The target offered a binder a mixed surface: strands carrying an aromatic side chain, small greasy ones and cysteines, with acidic and basic groups set among and around them. The chemical problem was to cover the greasy parts while giving each charged or polar group a suitable partner. The target was a nuclear transport factor 2 family protein from Streptomyces canus, and the binder was an 81-residue minibinder.

Target sequence: MTAIQRTPTDTVRSLFAAIDDGNFVSEIDTLVAEDVYFHFGSTEPQSTKAALVGTMEALGGSIDGIRHDISALWEPEPGTVVVTCDVHYRRNDGRELTLPCCNVFRVRDGLVHDYRIYMDINPALAP

Starting binder sequence: GKPPKAYTLKQLFDKTVDVLEELAKEGYELLEEQEEVYEKVKEQIPGADEEDLRAIFEANLIIIRIAGPGYLRRYRRKRAQ

Co-folded model of the target and the binder:
């Protein structure tokens, strides 16, 4: 008995660390399933790792820095992880802001295969 | 400026689970009548920031859709241990 699979909560912590460190795209194959379901609030849901990368890259067009200040992270059902956090944004134009966020993840085999983000991102994206 | 919020998001999550389970016991269809259910939840958690409560409510509906409404009882029991 030698291999220990990453827990759902550890998988999610690793995902946020990769995002915050600017390593999301380079680490995505160790974090996210190929057929991931991705849904950002009221936007159209997406159905691939490539679509998720595209969304993250589009966000980065106006955001220089991001940090998730996790207030709580727990597994209310096996394989389901909920996160509440304050997300600190630094914009390309020098403005900074903090927005509340709730995320729901489904994790299986150490990989995220369902990633849902509930927040009003518009203040971070406003001209 | 503004006064501090009455609840953290986690506190709202836990309170919302409690209210949703009671509504389910009373016969409400949580996924089919979402706005009516939301208003009942809001009524039972006075002082909640509405944007926060809406986000938390929607997070719970997603979990219910994935795991079924029995999740509410299981989570409450786990939290009480």

Structures and outcomes alike were computed, the outcomes by scoring predicted structures at the binding interface; nothing here was measured. Each trial applied its mutations to the baseline, meaning the best design so far.

Trial 1 combined I63L, I66V, Y71A and K78E. In the baseline, I63 and I66 on the binder's helix 3 rested against the target's T80 and R106. On helix 4, Y71 lay against the target's E77, and K78 hydrogen-bonded to the backbone of the target's E75. This four-mutation variant bound the target worse, probably, so the baseline stood. None of the new side chains could be placed with confidence. One likely contributor was K78E, which swapped a positive charge for a negative one near the target's E75 and E77.

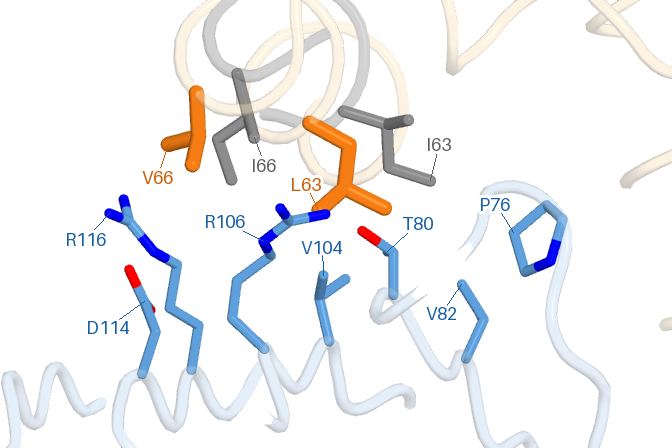
I63L and I66V, with the variant laid onto the earlier design's pose, near target residues P76, T80, V82, V104, R106, D114 and R116; the old side chains are gray, the new ones orange and the target's residues blue. These views use one predicted model apiece and draw its polar contacts as dashes; only those that persist from model to model count as bonds in the text.

Trial 2 combined F13L, A55W, Y71H and Y75V. The binder's F13, on helix 1, covered the target's W74 and V82, while A55 on helix 3 only grazed the target's Y118. On helix 4, Y71 touched the target's E77 and Y75 touched its P76. Where these mutations were made, this binder's predicted affinity slipped, and the baseline was kept. The model gave no reliable placement for the new residues. The loss of aromatic surface at positions 13 and 75 may have contributed, though the four changes cannot be separated.

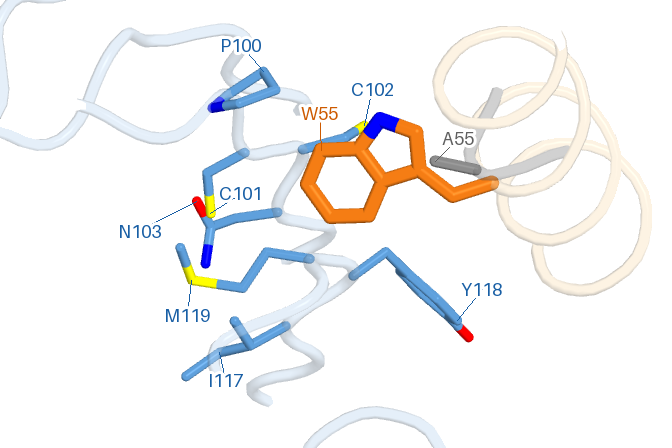
A55W, with the variant laid onto the earlier design's pose, near target residues P100, C101, C102, N103, I117, Y118 and M119.

Trial 3 paired I66Q with R79L. The binder's I66 lay against the target's R106; R79, on helix 4, had no steady contact with the target. Note: the pair was expected to strengthen the complex with the target by a large margin, and both mutations entered the baseline. Q66 now hydrogen-bonded to the target's D114, and L79 still touched nothing steadily. Elsewhere, the binder's I56 gained contact with the target's C102, and K78 moved its hydrogen bond from the backbone of E75 to that of P76. Glutamine can hydrogen-bond to an aspartate where isoleucine cannot, which plausibly helped, but R79L came along with it.

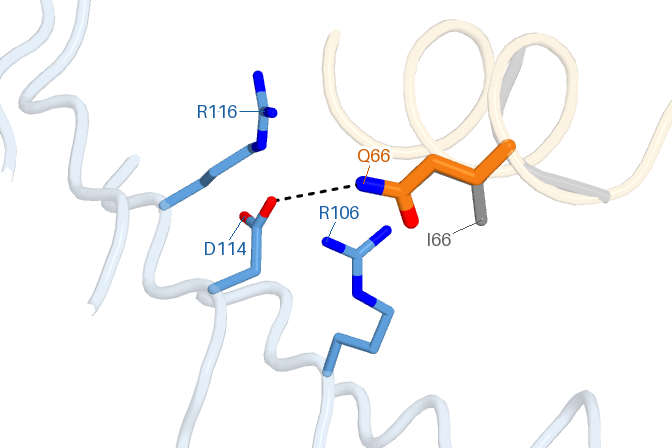
I66Q near target residues R106, D114 and R116.

Trial 4 paired E21D, on the binder's helix 1, with Q66I. E21 had no steady contact with the target, while Q66 held its hydrogen bond to the target's D114. The E21D/Q66I variant bound the target much worse, probably, and the baseline did not change. I66 went back to resting on the target's R106, and D21 touched nothing steadily. The lost hydrogen bond to D114 is the most visible explanation.

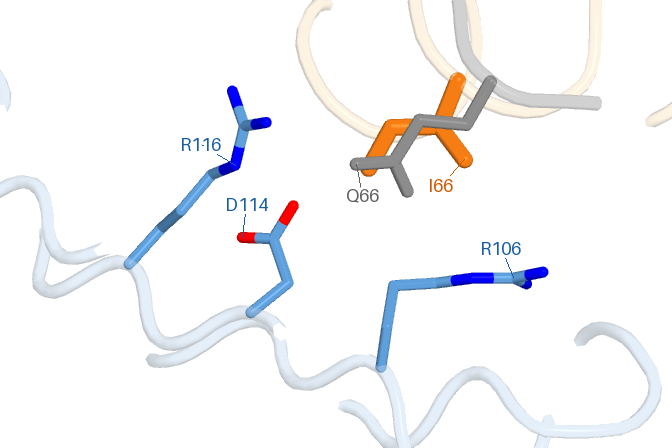
Q66I near target residues R106, D114 and R116.

Trial 5 combined K5R, E43A, Q66I and R77E. The binder's K5, in the loop before helix 1, only brushed the target's P100. E43 on helix 2 and R77 on helix 4 had no steady target contact, and Q66 again hydrogen-bonded to the target's D114. Where the four were made together, this binder's predicted affinity slipped badly; none was carried forward. R5 did form a salt bridge with the target's D86, but I66 kept only the contact with R106. A gain in the loop seems to have been outweighed, with the missing D114 hydrogen bond one candidate and R77E another.

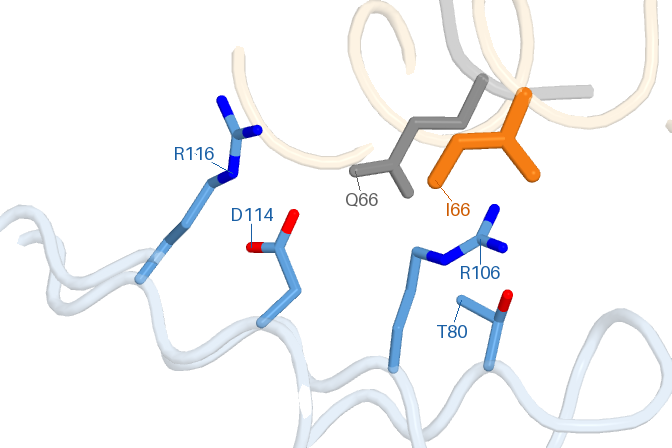
Q66I near target residues T80, R106, D114 and R116.

Trial 6 paired E58N with A59P. Both old residues sat on the binder's helix 3 and rested against the target's Y118. Note: the pair was expected to weaken the complex with the target severely, and the baseline stayed put. Neither new residue had a trustworthy position. Proline fits poorly inside a helix, so A59P may have disturbed the segment that carries much of the interface.

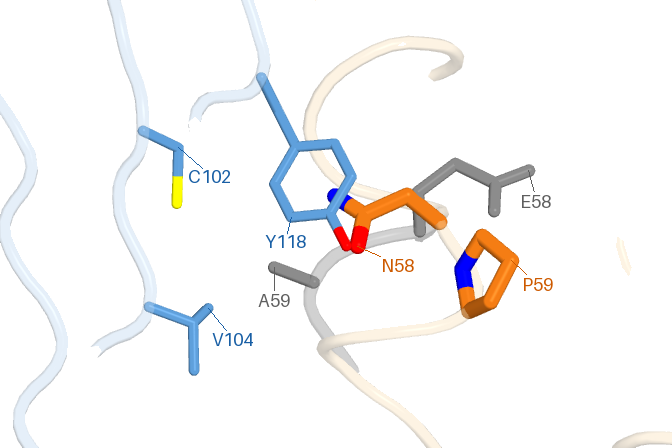
E58N and A59P, with the variant laid onto the earlier design's pose, near target residues C102, V104 and Y118.

Trial 7 made K5R and E43A without the other two mutations of trial 5. As before, K5 barely reached the target's P100 and E43 had no steady contact. The K5R/E43A variant bound the target much better, probably, and both mutations joined the baseline. R5 made the salt bridge with the target's D86, and the binder's I63 gained contact with the target's V104. The new pairing of opposite charges is the likeliest reason, although E43A was never tested apart from it. The comparison also places the harm of trial 5 with Q66I, R77E or both.

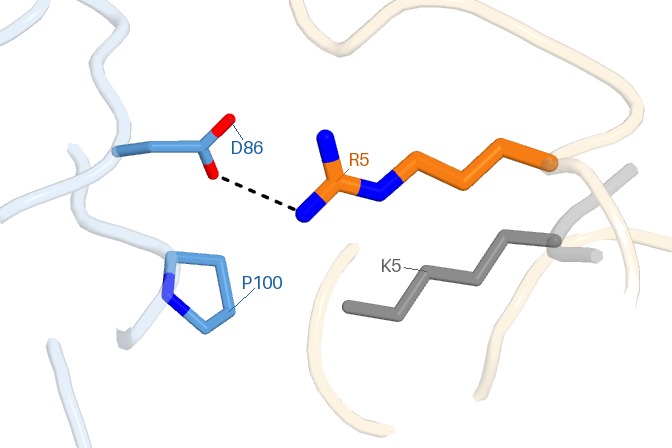
K5R near target residues D86 and P100.

Trial 8 paired F13L with E58A. The binder's F13 covered the target's W74 and V82, and its E58 lay against the target's Y118. Where the pair was made, this binder's predicted affinity slipped a long way, and the baseline held. Neither replacement settled into a dependable position. Both new side chains are smaller, so the model may have lost cover over the target's aromatic residues.

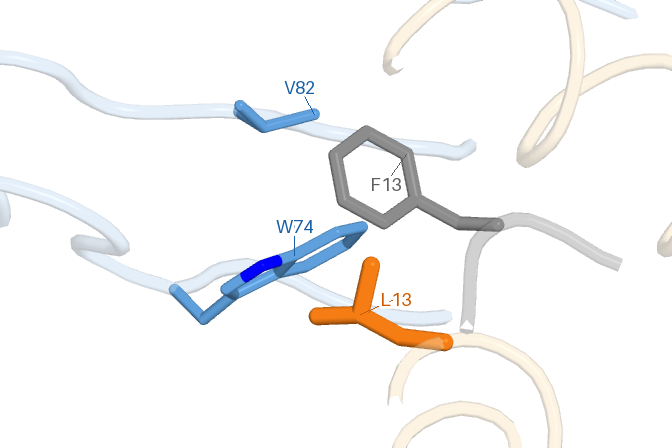
F13L near target residues W74 and V82.

Trial 9 combined R5D, L9M, A67T and R74Q. The binder's R5 paired with the target's D86, and L9 on helix 1 rested on the target's T84. A67, at the end of helix 3, touched the target's E77, with which R74 on helix 4 formed a salt bridge. Note: this set was expected to weaken the complex with the target greatly, and it was dropped. The new contacts could not be read reliably. R5D would set a negative charge near D86, and R74Q would remove the positive partner of E77; either could have hurt.

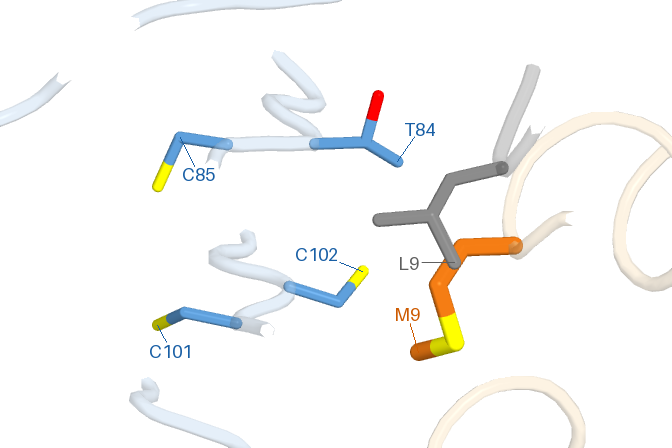
L9M near target residues T84, C85, C101 and C102.

Trial 10 combined R5K, L9Q, K10V and I62L. The binder's R5 paired with the target's D86, L9 touched T84, K10 on helix 1 lay along A72 and W74, and I62 on helix 3 rested against R116. The variant bound the target much worse, probably, leaving the baseline as it was. No new side chain had a secure placement. R5K kept the positive charge, so suspicion falls more readily on the others, such as L9Q, which put a polar group in place of a greasy one.

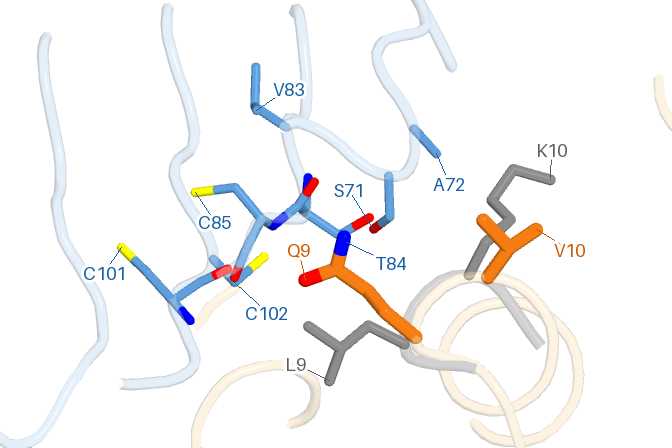
L9Q and K10V, with the variant laid onto the earlier design's pose, near target residues S71, A72, V83, T84, C85, C101 and C102.

Trial 11 paired F13Y with I62L. The binder's F13 covered the target's W74 and V82, and its I62 touched the target's R116. Where the two were made, this binder's predicted affinity slipped heavily, and the baseline remained. The binder adopted a different pose: Y13 now lay against the target's G54 and E57 and hydrogen-bonded to the backbone of A58, while L62 had no steady contact. Tyrosine's added hydroxyl may have favored that polar setting over the greasy one.

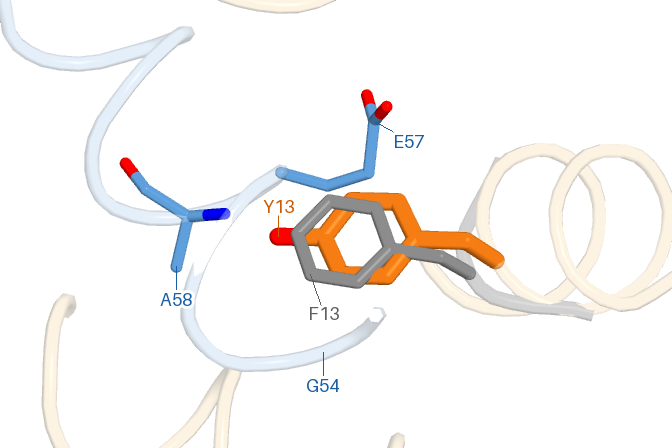
F13Y, with the old binder laid onto the new pose, near target residues G54, E57 and A58.

Trial 12 combined E29N, K40A, Q44R and Q66I. The first three positions, in a loop and on helix 2 of the binder, had no steady target contact. Q66 touched the target's R106 and hydrogen-bonded to D114. Note: the set was expected to weaken the complex with the target drastically, and the baseline was retained. The pose changed, carrying I66 to the target's L125, while the other three still touched nothing steadily. Greasy isoleucine may have suited a greasy leucine better than the charged surroundings it left.

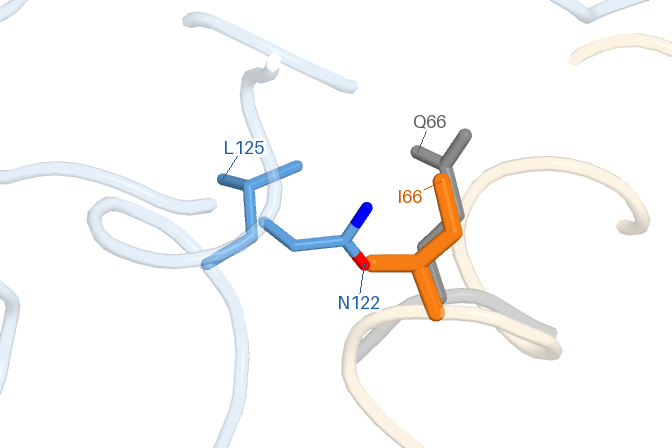
Q66I, with the old binder laid onto the new pose, near target residues N122 and L125.

Trial 13 paired F13Y with I62V. Again the binder's F13 began on the target's W74 and V82, and I62 on R116. The F13Y/I62V variant bound the target much worse, probably, and was set aside. The pose shifted, and neither new residue kept a steady contact. The binder's I56, A59 and I63 also lost their contacts with the target's C102, Y118 and T80. The contacts show a broad loosening but not which mutation began it.

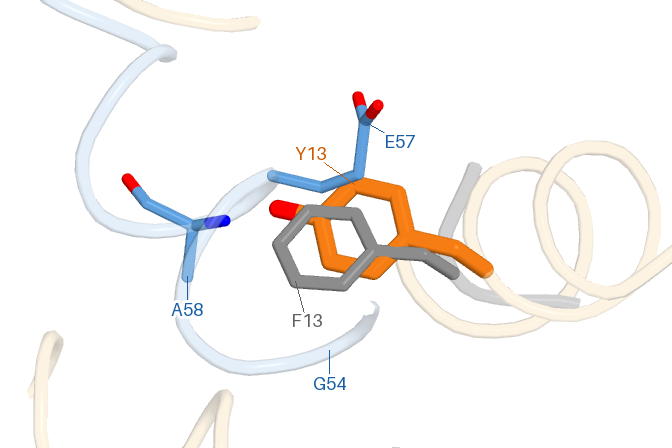
F13Y, with the old binder laid onto the new pose, near target residues G54, E57 and A58.

Trial 14 combined A6V and E33M, both in loops, with Q34P and Q44R on helix 2. None of the four old residues had a steady contact with the target. Where they were made, this binder's predicted affinity climbed, plainly though not hugely, and all four were carried forward. The new residues touched nothing steadily either. Elsewhere, the binder's L9 gained the target's C85, and F13 and A59 both gained C102. I63 let go of T80, and E51 no longer sat near the like-charged D120. Relief of that repulsion may have helped, but the contacts do not show how these four mutations caused it.

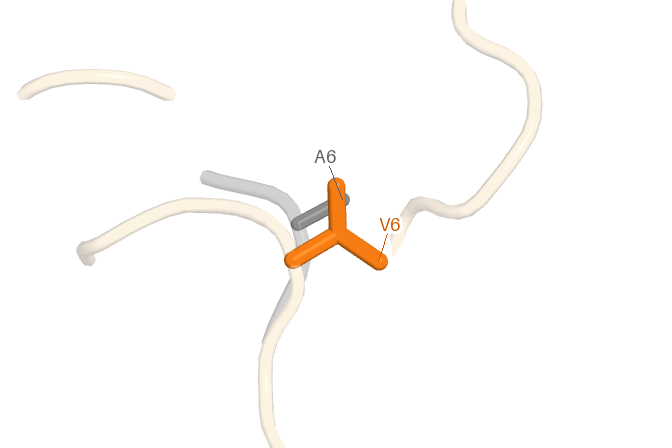
A6V, with no target residue close enough to be drawn.

Trial 15 combined R5N, K10Y, E58R and I63L. The binder's R5 paired with the target's D86, K10 lay along A72 and W74, E58 rested on Y118, and I63 touched V104. Note: the set was expected to weaken the complex with the target by a wide margin, so the baseline was unchanged. The new residues had no well-defined positions. R5N removed the charge that had paired with D86, one plausible loss among four changes.

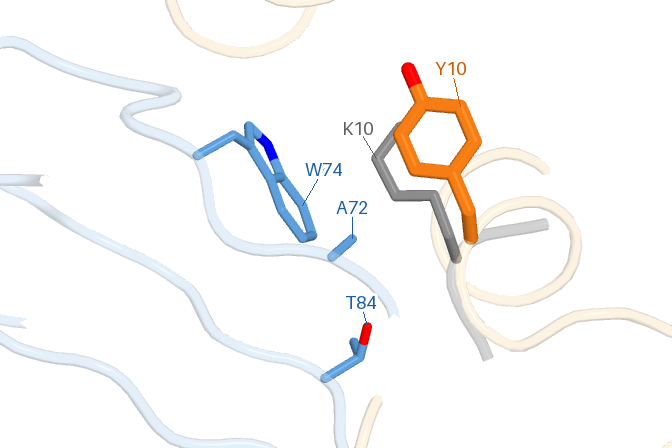
K10Y, with the variant laid onto the earlier design's pose, near target residues A72, W74 and T84.

Trial 16 paired E51G with Y75Q. The binder's E51, on helix 3, touched the target's P100. Y75 hydrogen-bonded to the target's W74 and rested against both W74 and P76. The E51G/Y75Q variant bound the target much worse, probably, and the baseline was kept. G51 had no steady contact, and Q75 merely skimmed W74 and P76. The binder's L9 moved from C85 to P100, and F13 and A59 both lost C102. Glutamine lacks the aromatic ring that had covered W74 and P76, which may explain part of the loss.

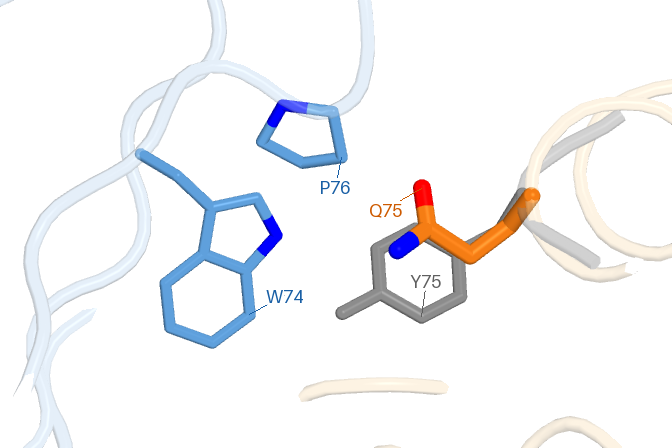
Y75Q near target residues W74 and P76.

Trial 17 paired F13L with K78L. The binder's F13 now covered the target's W74, V82 and C102, and K78 hydrogen-bonded to the backbone of P76. Where both were made, this binder's predicted affinity slipped sharply, and neither was adopted. The replacements could not be located with any certainty. Leucine's side chain cannot hydrogen-bond, so K78L would have given up that link, while F13L removed an aromatic ring.

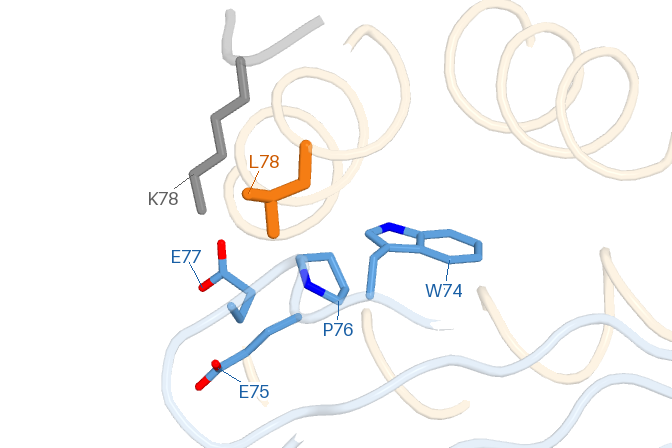
K78L, with the variant laid onto the earlier design's pose, near target residues W74, E75, P76 and E77.

Trial 18 combined M33E, R44Q, Q66I and L79R, returning four positions to their starting residues. The binder's M33, R44 and L79 had no steady target contact, while Q66 rested against the target's R106. Note: the set was expected to weaken the complex with the target profoundly, and the baseline stood. The pose changed and I66 landed on the target's L125, as in trial 12; the other three still made no steady contact. Losing a polar side chain at position 66 is again a reasonable suspect.

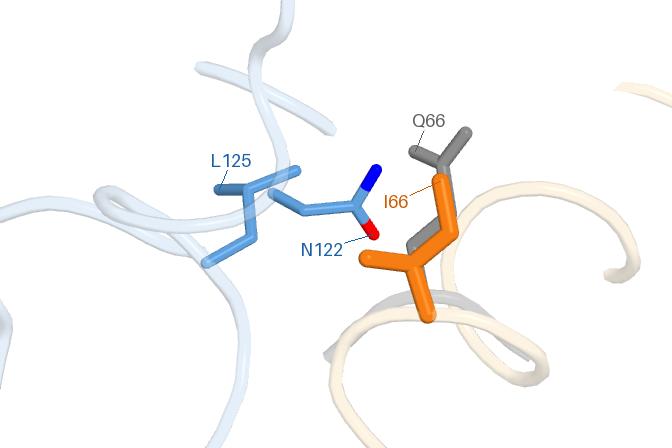
Q66I, with the old binder laid onto the new pose, near target residues N122 and L125.

The best design was therefore the baseline set in trial 14, carrying K5R, A6V, E33M, Q34P, E43A, Q44R, I66Q and R79L. It was predicted to bind far better than the starting design, with a confidently modelled interface.

Final binder sequence: GKPPRVYTLKQLFDKTVDVLEELAKEGYELLEMPEEVYEKVKARIPGADEEDLRAIFEANLIIIRQAGPGYLRRYRRKLAQ

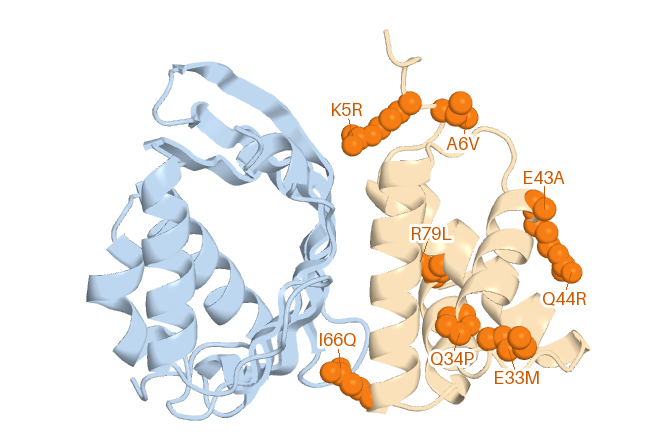
The whole final complex, with the target pale blue, the binder pale orange and the side chains that differ from the start shown as orange spheres.

What did this target want from a binder? The predictions favored a positive charge at binder position 5, where arginine paired with the target's D86; aspartate and asparagine appeared only in losing sets. Lysine there made no such pairing in the starting design. On helix 1, they favored greasy L9 against T84 and C85, K10 along A72 and W74, and above all phenylalanine at 13, over W74, V82 and C102. Leucine and tyrosine at 13 lost every time, though always with companions.

Helix 3 carried the middle of the interface. I56, A59, I62 and I63 supplied small or greasy contacts to C102, V104, R116 and Y118, while E58 also lay against Y118. Even modest swaps at 62 and 63 appeared only in losing sets, and proline at 59 is best avoided. Position 66 favored polar glutamine, near R106 and D114. Each return to isoleucine there lost, never alone, although the hydrogen bond to D114 was not among the final design's contacts.

On helix 4, the predictions favored aromatic Y71 and Y75 near E77, W74 and P76, a positive R74 to pair with E77, and a K78 able to hydrogen-bond to the backbone of P76. Negative or greasy replacements at 78 fell in losing sets. Finally, mutations away from the interface could matter too: the four in trial 14 helped as a group, for reasons the contacts leave largely open.